Interviewer: The target is an aryl-sulfate sulfotransferase N-terminal domain-containing protein from Bacillota, possibly just one domain of it: MTNPYGTNTTSVYMYFKTSDELQATYTIHCEGYNDFSRTLNNNTLSGYTTNHEYLLVGAISGQINTITVTLTNKQGNPVDTLSWSYNAPSLQGGD

The starting binder is a nanobody: EVQLLESGGGLVQPGGSLRLSCAASGRTSSIKAMAWFRQAPGKERELVSEIHDDGDTFYADSVKGRFTISRDNSKNTLYLQMNSLKPEDTAVYYCNAHTLRGRRPTQYWGQGTLVTVSS

Predicted starting complex, target first:
Amino acid sequence: MTNPYGTNTTSVYMYFKTSDELQATYTIHCEGYNDFSRTLNNNTLSGYTTNHEYLLVGAISGQINTITVTLTNKQGNPVDTLSWSYNAPSLQGGD
Amino acid sequence: EVQLLESGGGLVQPGGSLRLSCAASGRTSSIKAMAWFRQAPGKERELVSEIHDDGDTFYADSVKGRFTISRDNSKNTLYLQMNSLKPEDTAVYYCNAHTLRGRRPTQYWGQGTLVTVSS
């Protein structure tokens, strides 16, 4: 099984607020690579919050990545989904 | 600026164990995630394991159940406990840190430490 991250990954800054306490799960899709998903949480609180400031890791550098964020309430119901394209910069020196 | 220094690599027999360390220095309070990557000869660098500042962890399928990532915040040191090592784990292991300061993400790499699993 190939590593879904490839050679060098980049990070994506994300900031938003919600009126209800919600938990975020993100998926990064990059053509030619396996999808990567992670539920963002605080181990103590399971990640339900109104203030969402995350550094998402796993985007493939130099590639167009589709990032999807699903917001779930405490009852386990998805209440919103956000998706956008992120053209990850190439890292200097190809490292 | 963050500097990363790996240690703990070496030669070990199949089935053996090693613990890698990565000491972080500089603006370490800006670190949001740390990871171990590895690069075997002739292969691309691949993610092995990652730990976020909230304690959440990720493991590549090939190491799940055998490797454990941890971080000692008081020492600003990242660890990788590697058990049940296989020849396929032979690689240079790199420490990686993702930082965020004033909405600016930055990525830092260590120089690497060699792990050889061979009889």

Where do they meet?

Designer: Mostly on the target's strands. The binder's CDR2 gathers around target Arg38, while CDR3 covers target Thr10, Ser11, Tyr13, Leu55 and Val57. Numbering is sequential along each chain, with no antibody scheme. Every structure and change in binding here is computed, with nothing measured in the lab.

Interviewer: We begin with D56L/R103Y. Binder Asp56 forms a salt bridge with target Arg38, and binder Arg103 rests on target Tyr13. Is binding preserved?

Designer: No, predicted binding is reduced, and no reliable pose emerges. Losing the charge pair may contribute, but the substitutions can't be judged separately. We keep the starting design.

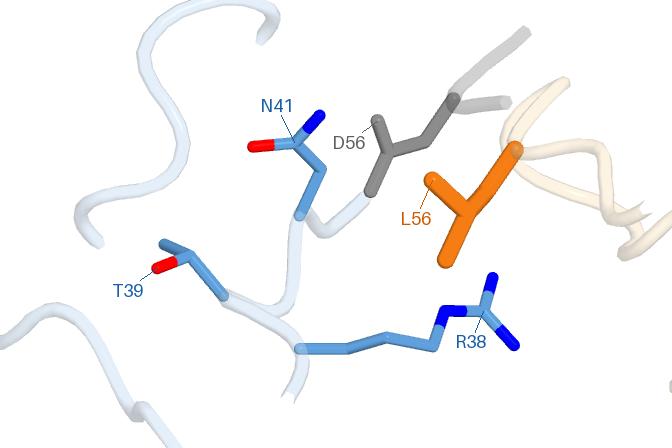
D56L near target Arg38, Thr39 and Asn41, with the old side chain gray, the new one orange and target residues blue. Throughout, dashed lines are the polar contacts of just the one model drawn; the discussion ignores those that don't recur across predictions.

Interviewer: Does A33I/D56L leave affinity intact? Binder Ala33, in CDR1, has no consistent target contact.

Designer: Predicted affinity actually increases, making this the working design. The binder shifts: its Ile33 grazes target Leu55 and Val57, and its Leu56 meets target Asn41. Binder Phe58 leaves target Phe36, but binder Phe37 gains target Tyr5 and Gly6, and binder Glu50 hydrogen-bonds to that tyrosine. The new seating may compensate for the lost salt bridge.

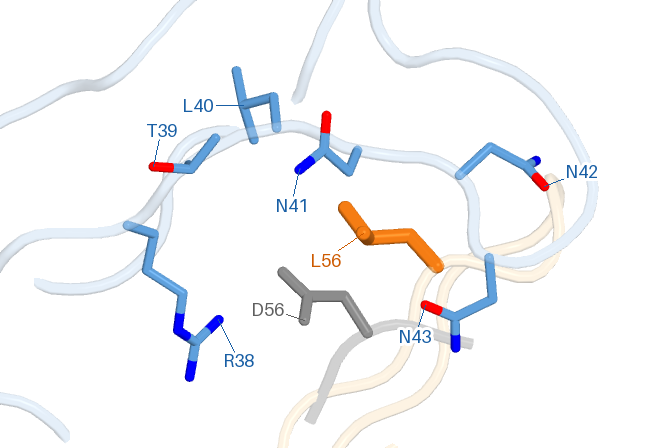
D56L beside target Arg38 through Asn43.

Interviewer: In F58D/R103Y, binder Phe58 starts against target Arg38, and binder Arg103 against target Tyr13. Does this improve or spoil binding?

Designer: It spoils predicted binding badly, leaving the pose uncertain. Aspartate could pair with arginine, but perhaps cannot replace a ring's broad contact.

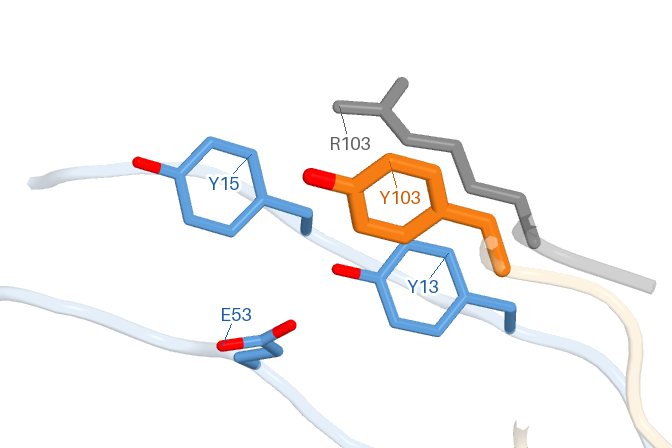
R103Y near target Tyr13, Tyr15 and Glu53.

Interviewer: Binder Ile33 grazes target Leu55 and Val57, and binder Gly55 brushes target Asn43. Is binding preserved with I33K/G55A?

Designer: No, it's predicted to fall sharply, with no dependable pose. Lysine may be unwelcome beside those nonpolar residues, or the CDR2 loop may need glycine's flexibility.

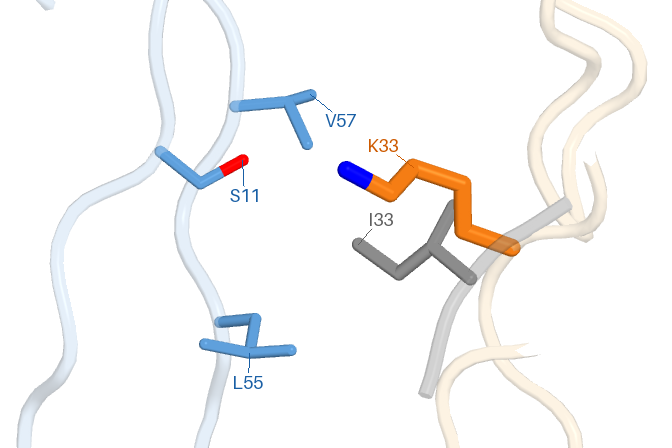
I33K near target Ser11, Leu55 and Val57.

Interviewer: Does L56F/L100E leave affinity intact? Binder Leu56 touches target Asn41, and binder Leu100 lies against target Tyr13 and Leu55.

Designer: No, computed affinity drops steeply, and the placement is unclear. Putting a charge against that hydrophobic patch is a plausible cost, though the bulkier phenylalanine could matter too.

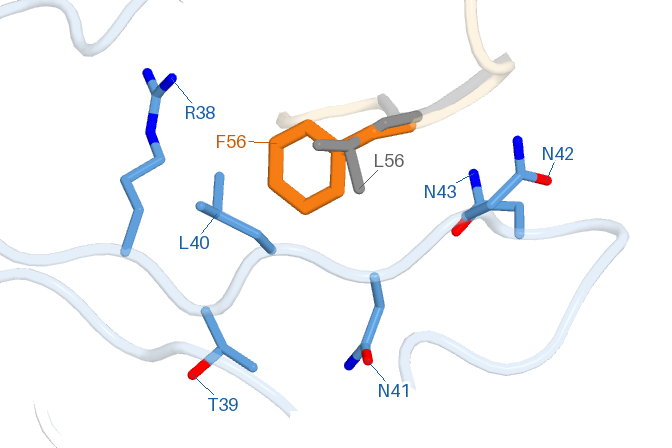
L56F laid onto the earlier design's pose, beside target Arg38 through Asn43.

Interviewer: L56H/F58Q replaces the binder residues touching target Asn41 and Arg38, respectively. Does it help or harm?

Designer: It harms predicted binding. Binder His56 only skims target Leu40, Asn42 and Asn43. Binder Gln58 stays against target Arg38 and adds a hydrogen bond, which apparently doesn't repay the lost nonpolar contact.

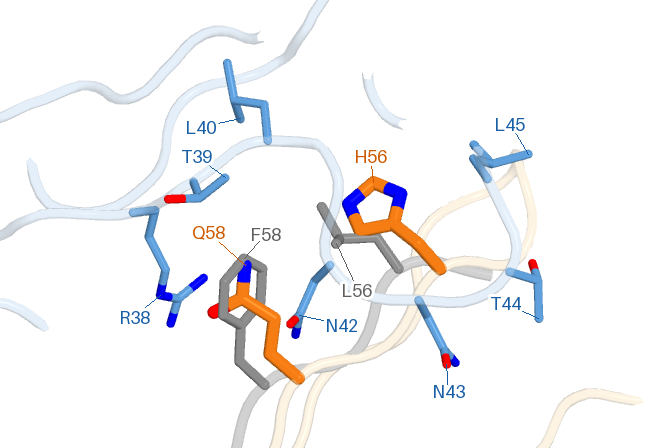
L56H/F58Q near target Arg38, Leu40, Asn42 and Asn43.

Interviewer: Is binding preserved with L56D/F58H, which changes those same contacts?

Designer: Yes, it's essentially preserved in the prediction. Binder Asp56 touches target Asn41, and binder His58 lies against target Arg38, perhaps standing in for phenylalanine as a flat ring. Without a gain, the working design keeps Leu56 and Phe58.

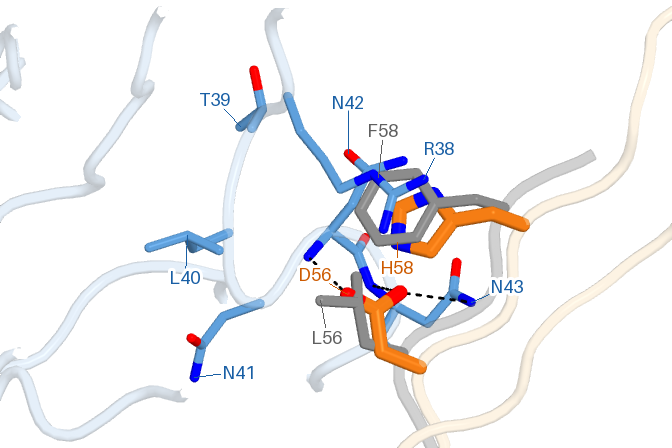
L56D/F58H beside target Arg38 through Asn43.

Interviewer: And does L56P/F58S, at the same pair, leave affinity intact?

Designer: No, predicted affinity drops heavily, and no clear pose forms. Proline may distort CDR2, while serine offers little surface to target Arg38.

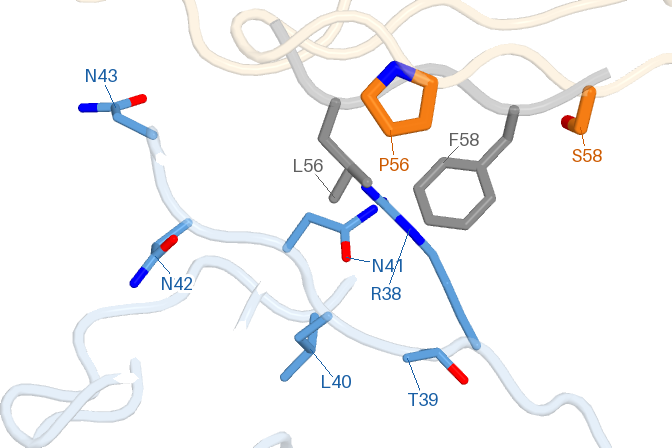
L56P/F58S beside target Arg38 through Asn43.

Interviewer: Binder His52 lightly touches target Arg38 and Leu55, and binder Pro105, in CDR3, sits against target Ser11 and Leu55. Does H52Y/P105F improve or spoil binding?

Designer: It spoils it severely in the model, with no trustworthy pose. Larger rings might crowd target Leu55, or CDR3 might miss proline's rigidity.

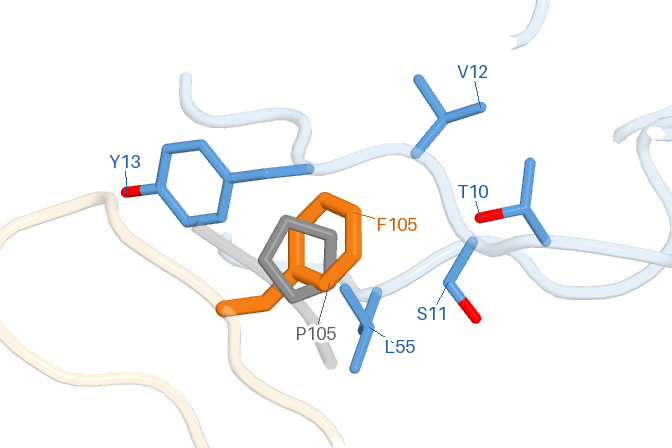
P105F near target Ser11, Tyr13 and Leu55.

Interviewer: F58Y/P105L alters that proline and the binder's ring against target Arg38. Is binding preserved?

Designer: No, predicted binding is greatly reduced, and the pose is unresolved. Leucine keeps the nonpolar character but frees the backbone, which may matter, as may tyrosine's added hydroxyl.

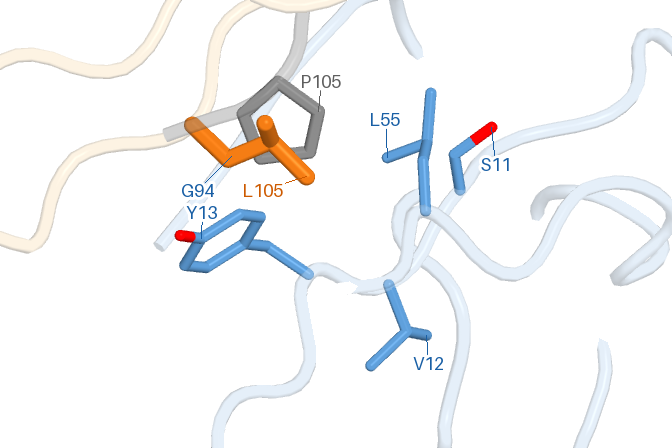
P105L near target Ser11, Tyr13 and Leu55.

Interviewer: Does L56F/F58Y leave affinity intact? These again are the binder's contacts with target Asn41 and Arg38.

Designer: No, modelled affinity drops. Binder Phe56 settles against target Arg38, binder Tyr58 hardly reaches it, and binder Phe37 loses target Gly6. The rings may be competing for the arginine.

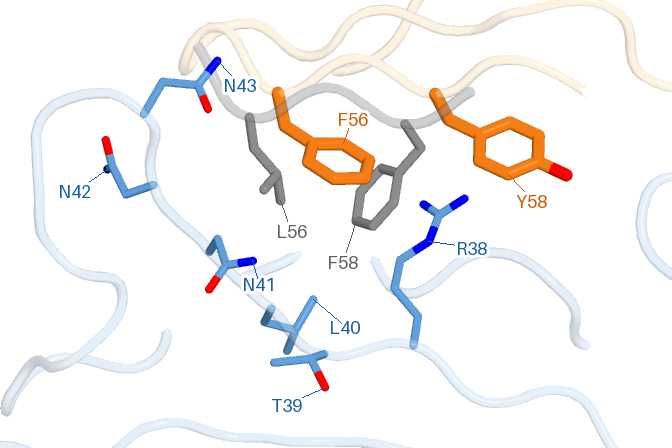
L56F/F58Y beside target Arg38 through Asn43.

Interviewer: Next is E50D/R103Y. Binder Glu50 forms a salt bridge with target Arg38 and both touches and hydrogen-bonds to target Tyr5. Binder Arg103 rests on target Tyr13. Does binding gain or suffer?

Designer: It gains in the prediction, and this becomes the working design. Binder Asp50 keeps the salt bridge but gives up target Tyr5, while binder Tyr103 lies against target Tyr13. The shorter acid or the ring pairing could help. R103Y also appears in earlier losses, so its partners evidently matter.

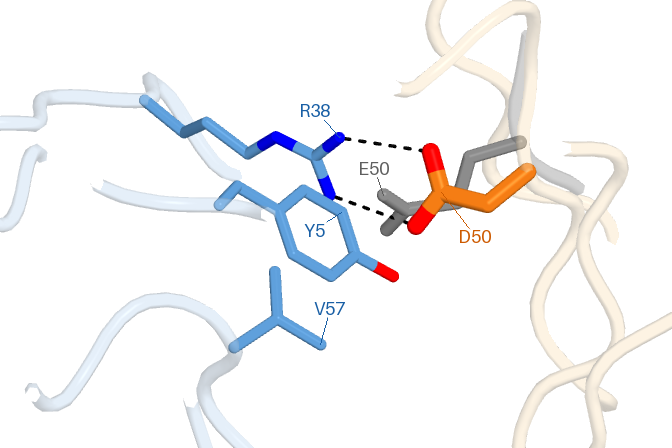
E50D near target Tyr5, Arg38 and Val57.

Interviewer: Binder Asp50 now pairs with target Arg38, and binder Leu56 contacts target Leu40 and Asn41. Is binding preserved with D50K/L56N?

Designer: No, computed binding falls a long way, without a credible pose. Lysine probably turns attraction to the arginine into repulsion, and asparagine removes a nonpolar contact as well.

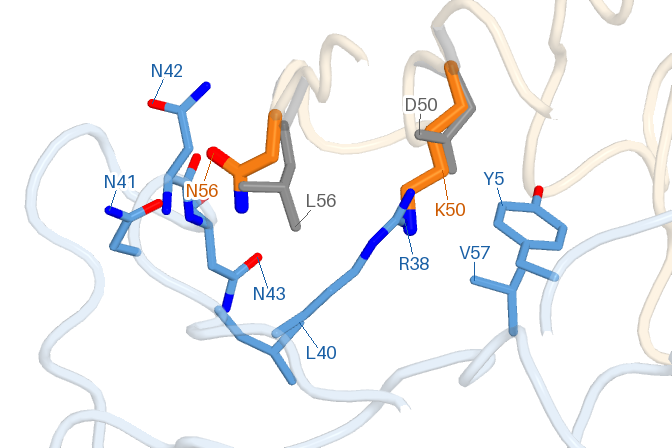
D50K/L56N laid onto the earlier design's pose, near target Tyr5, Arg38, Leu40 and Asn41.

Interviewer: Does H52W/P105N leave affinity intact? Binder His52 still skims target Arg38 and Leu55, and binder Pro105 meets target Ser11 and Leu55.

Designer: No, predicted affinity drops sharply. Yet binder Trp52 contacts target Leu40 and Leu55, and binder Asn105 keeps target Leu55 while hydrogen-bonding to target Ser11's side chain and backbone. These contacts don't explain the loss, though a looser CDR3 might.

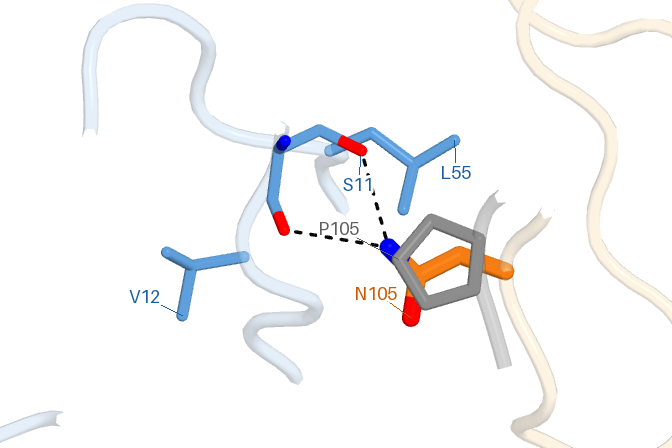
P105N near target Ser11, Val12 and Leu55.

Interviewer: Binder Thr57 has no lasting target contact, while binder His98 hydrogen-bonds to target Ser11. Does T57N/H98S improve or spoil binding?

Designer: It's predicted to spoil it badly. The pose moves, and binder Asn57 hydrogen-bonds through its backbone to target Asn41. But binder Ser98 only brushes target Tyr5, and binder Phe37 and Trp109 lose target Gly6 and Thr7, respectively. The histidine may help hold the binder in position.

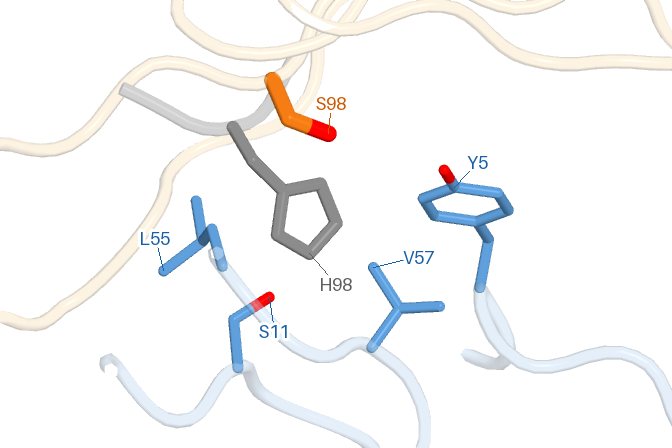
H98S near target Tyr5, Ser11, Leu55 and Val57.

Interviewer: H52R/F58M changes the binder residues on target Arg38, with His52 also grazing target Leu55. Is binding preserved?

Designer: No, modelled binding is much reduced. In a shifted pose, binder Arg52 hydrogen-bonds to target Asn41's backbone, and binder Met58 stays on target Arg38. Binder His98 gains target Val57, but binder Ile33 loses target Leu55. Positive charge near the target's arginine, or the missing ring, may be responsible.

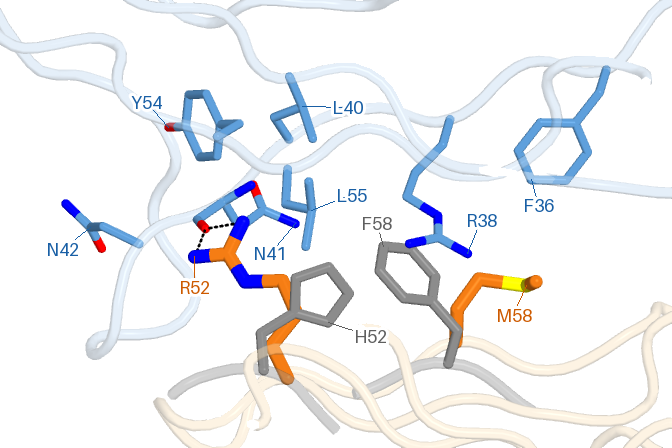
H52R/F58M near target Arg38, Asn41 and Leu55.

Interviewer: Does D50F/F58L leave affinity intact? It replaces the binder's acid and ring at target Arg38.

Designer: No, predicted affinity plunges, and the placement is doubtful. The arginine probably misses its charge partner, its aromatic neighbor or both.

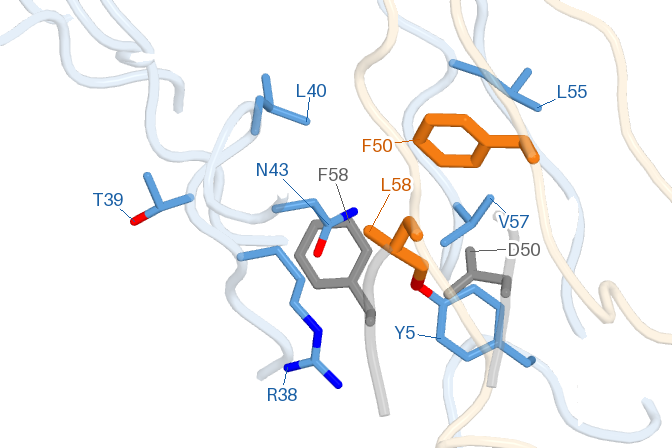
D50F/F58L near target Tyr5, Arg38, Leu55 and Val57.

Interviewer: Binder Asp54 skims target Asn42, Asn43 and Tyr54, and binder Thr57 has no regular contact. Does D54N/T57I help or harm?

Designer: It helps predicted binding and enters the working design. Binder Asn54 lightly touches target Leu45, Glu53 and Tyr54, and binder Ile57 brushes target Asn42. Meanwhile, the unchanged binder Leu56 gains target Leu45 and Tyr54. Removing a negative charge near target Glu53 may let CDR2 settle closer, or isoleucine may shape the loop.

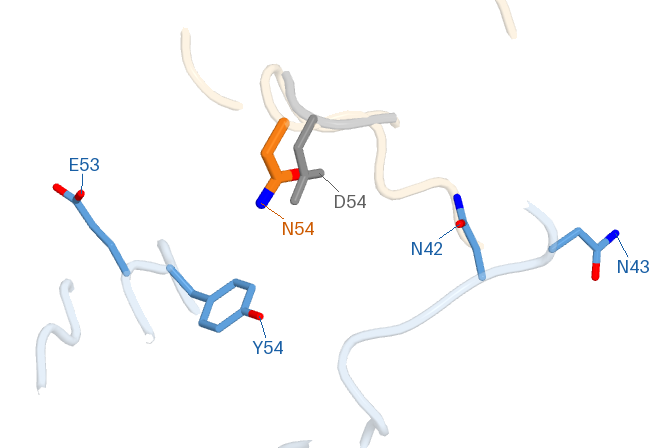
D54N near target Asn42, Asn43, Glu53 and Tyr54.

Interviewer: D50Q/P105T changes the binder's salt bridge to target Arg38 and its proline on target Ser11 and Leu55. Is binding preserved?

Designer: No, it's greatly reduced in the prediction. Binder Gln50 hydrogen-bonds to target Arg38 and touches target Val57. Binder Thr105 keeps proline's contacts and hydrogen-bonds to target Ser11. Binder His52, His98 and Leu100 gain contacts too, but these seemingly cannot replace the charge pair, proline's rigidity or both.

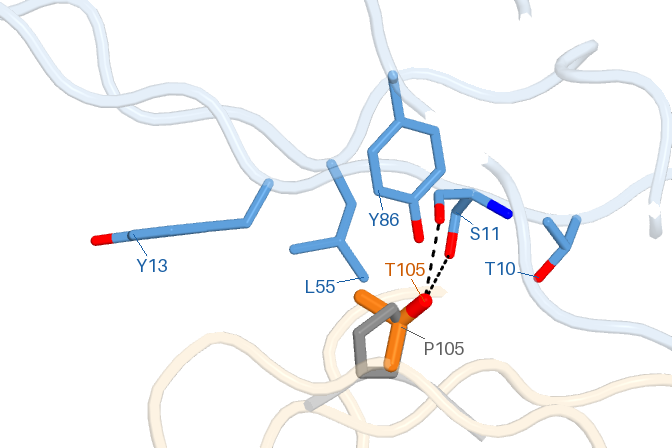
P105T near target Ser11, Tyr13 and Leu55.

Interviewer: Which design comes out best overall?

Designer: The one carrying A33I/E50D/D54N/D56L/T57I/R103Y. Its predicted binding is far better than the starting design's, and its interface is modelled with confidence.

Its sequence is: EVQLLESGGGLVQPGGSLRLSCAASGRTSSIKIMAWFRQAPGKERELVSDIHDNGLIFYADSVKGRFTISRDNSKNTLYLQMNSLKPEDTAVYYCNAHTLRGYRPTQYWGQGTLVTVSS

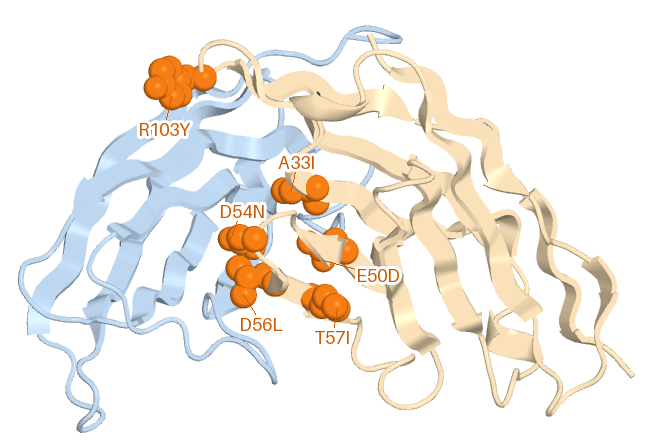
The whole final complex, with the target pale blue, the binder pale orange and side chains that differ from the start as orange spheres.

Interviewer: What does this target want from a binder?

Designer: At target Arg38, the predictions favor an acid at binder position 50 and a flat ring at 58, best represented by Asp50 and Phe58. Nearby, binder Leu56 fits against target Leu40, Asn41, Leu45 and Tyr54, in a loop with neutral Asn54, nonpolar Ile57 and Gly55, whose backbone hydrogen-bonds to target Asn42.

Across the strands, they favor binder Lys32, Ile33 and Pro105 against target Leu55, hydrophobic Leu100 and aromatic Tyr103 against target Tyr13, and His98 hydrogen-bonding to target Ser11. Binder Gln107 bonds to target Thr9's backbone, and framework residues, including Phe37 and Trp109, cover the target's N-terminal loop.

The predictions disfavor removing the binder's acid at 50, enlarging His52, shrinking His98, replacing Pro105, losing the ring at 58 or putting charge at 33 or 100. Since substitutions come in pairs, these remain inferences about each position. Extra hydrogen bonds repeatedly accompany weaker predicted binding, so avoid trading a salt bridge or a well-fitted side chain just to gain them.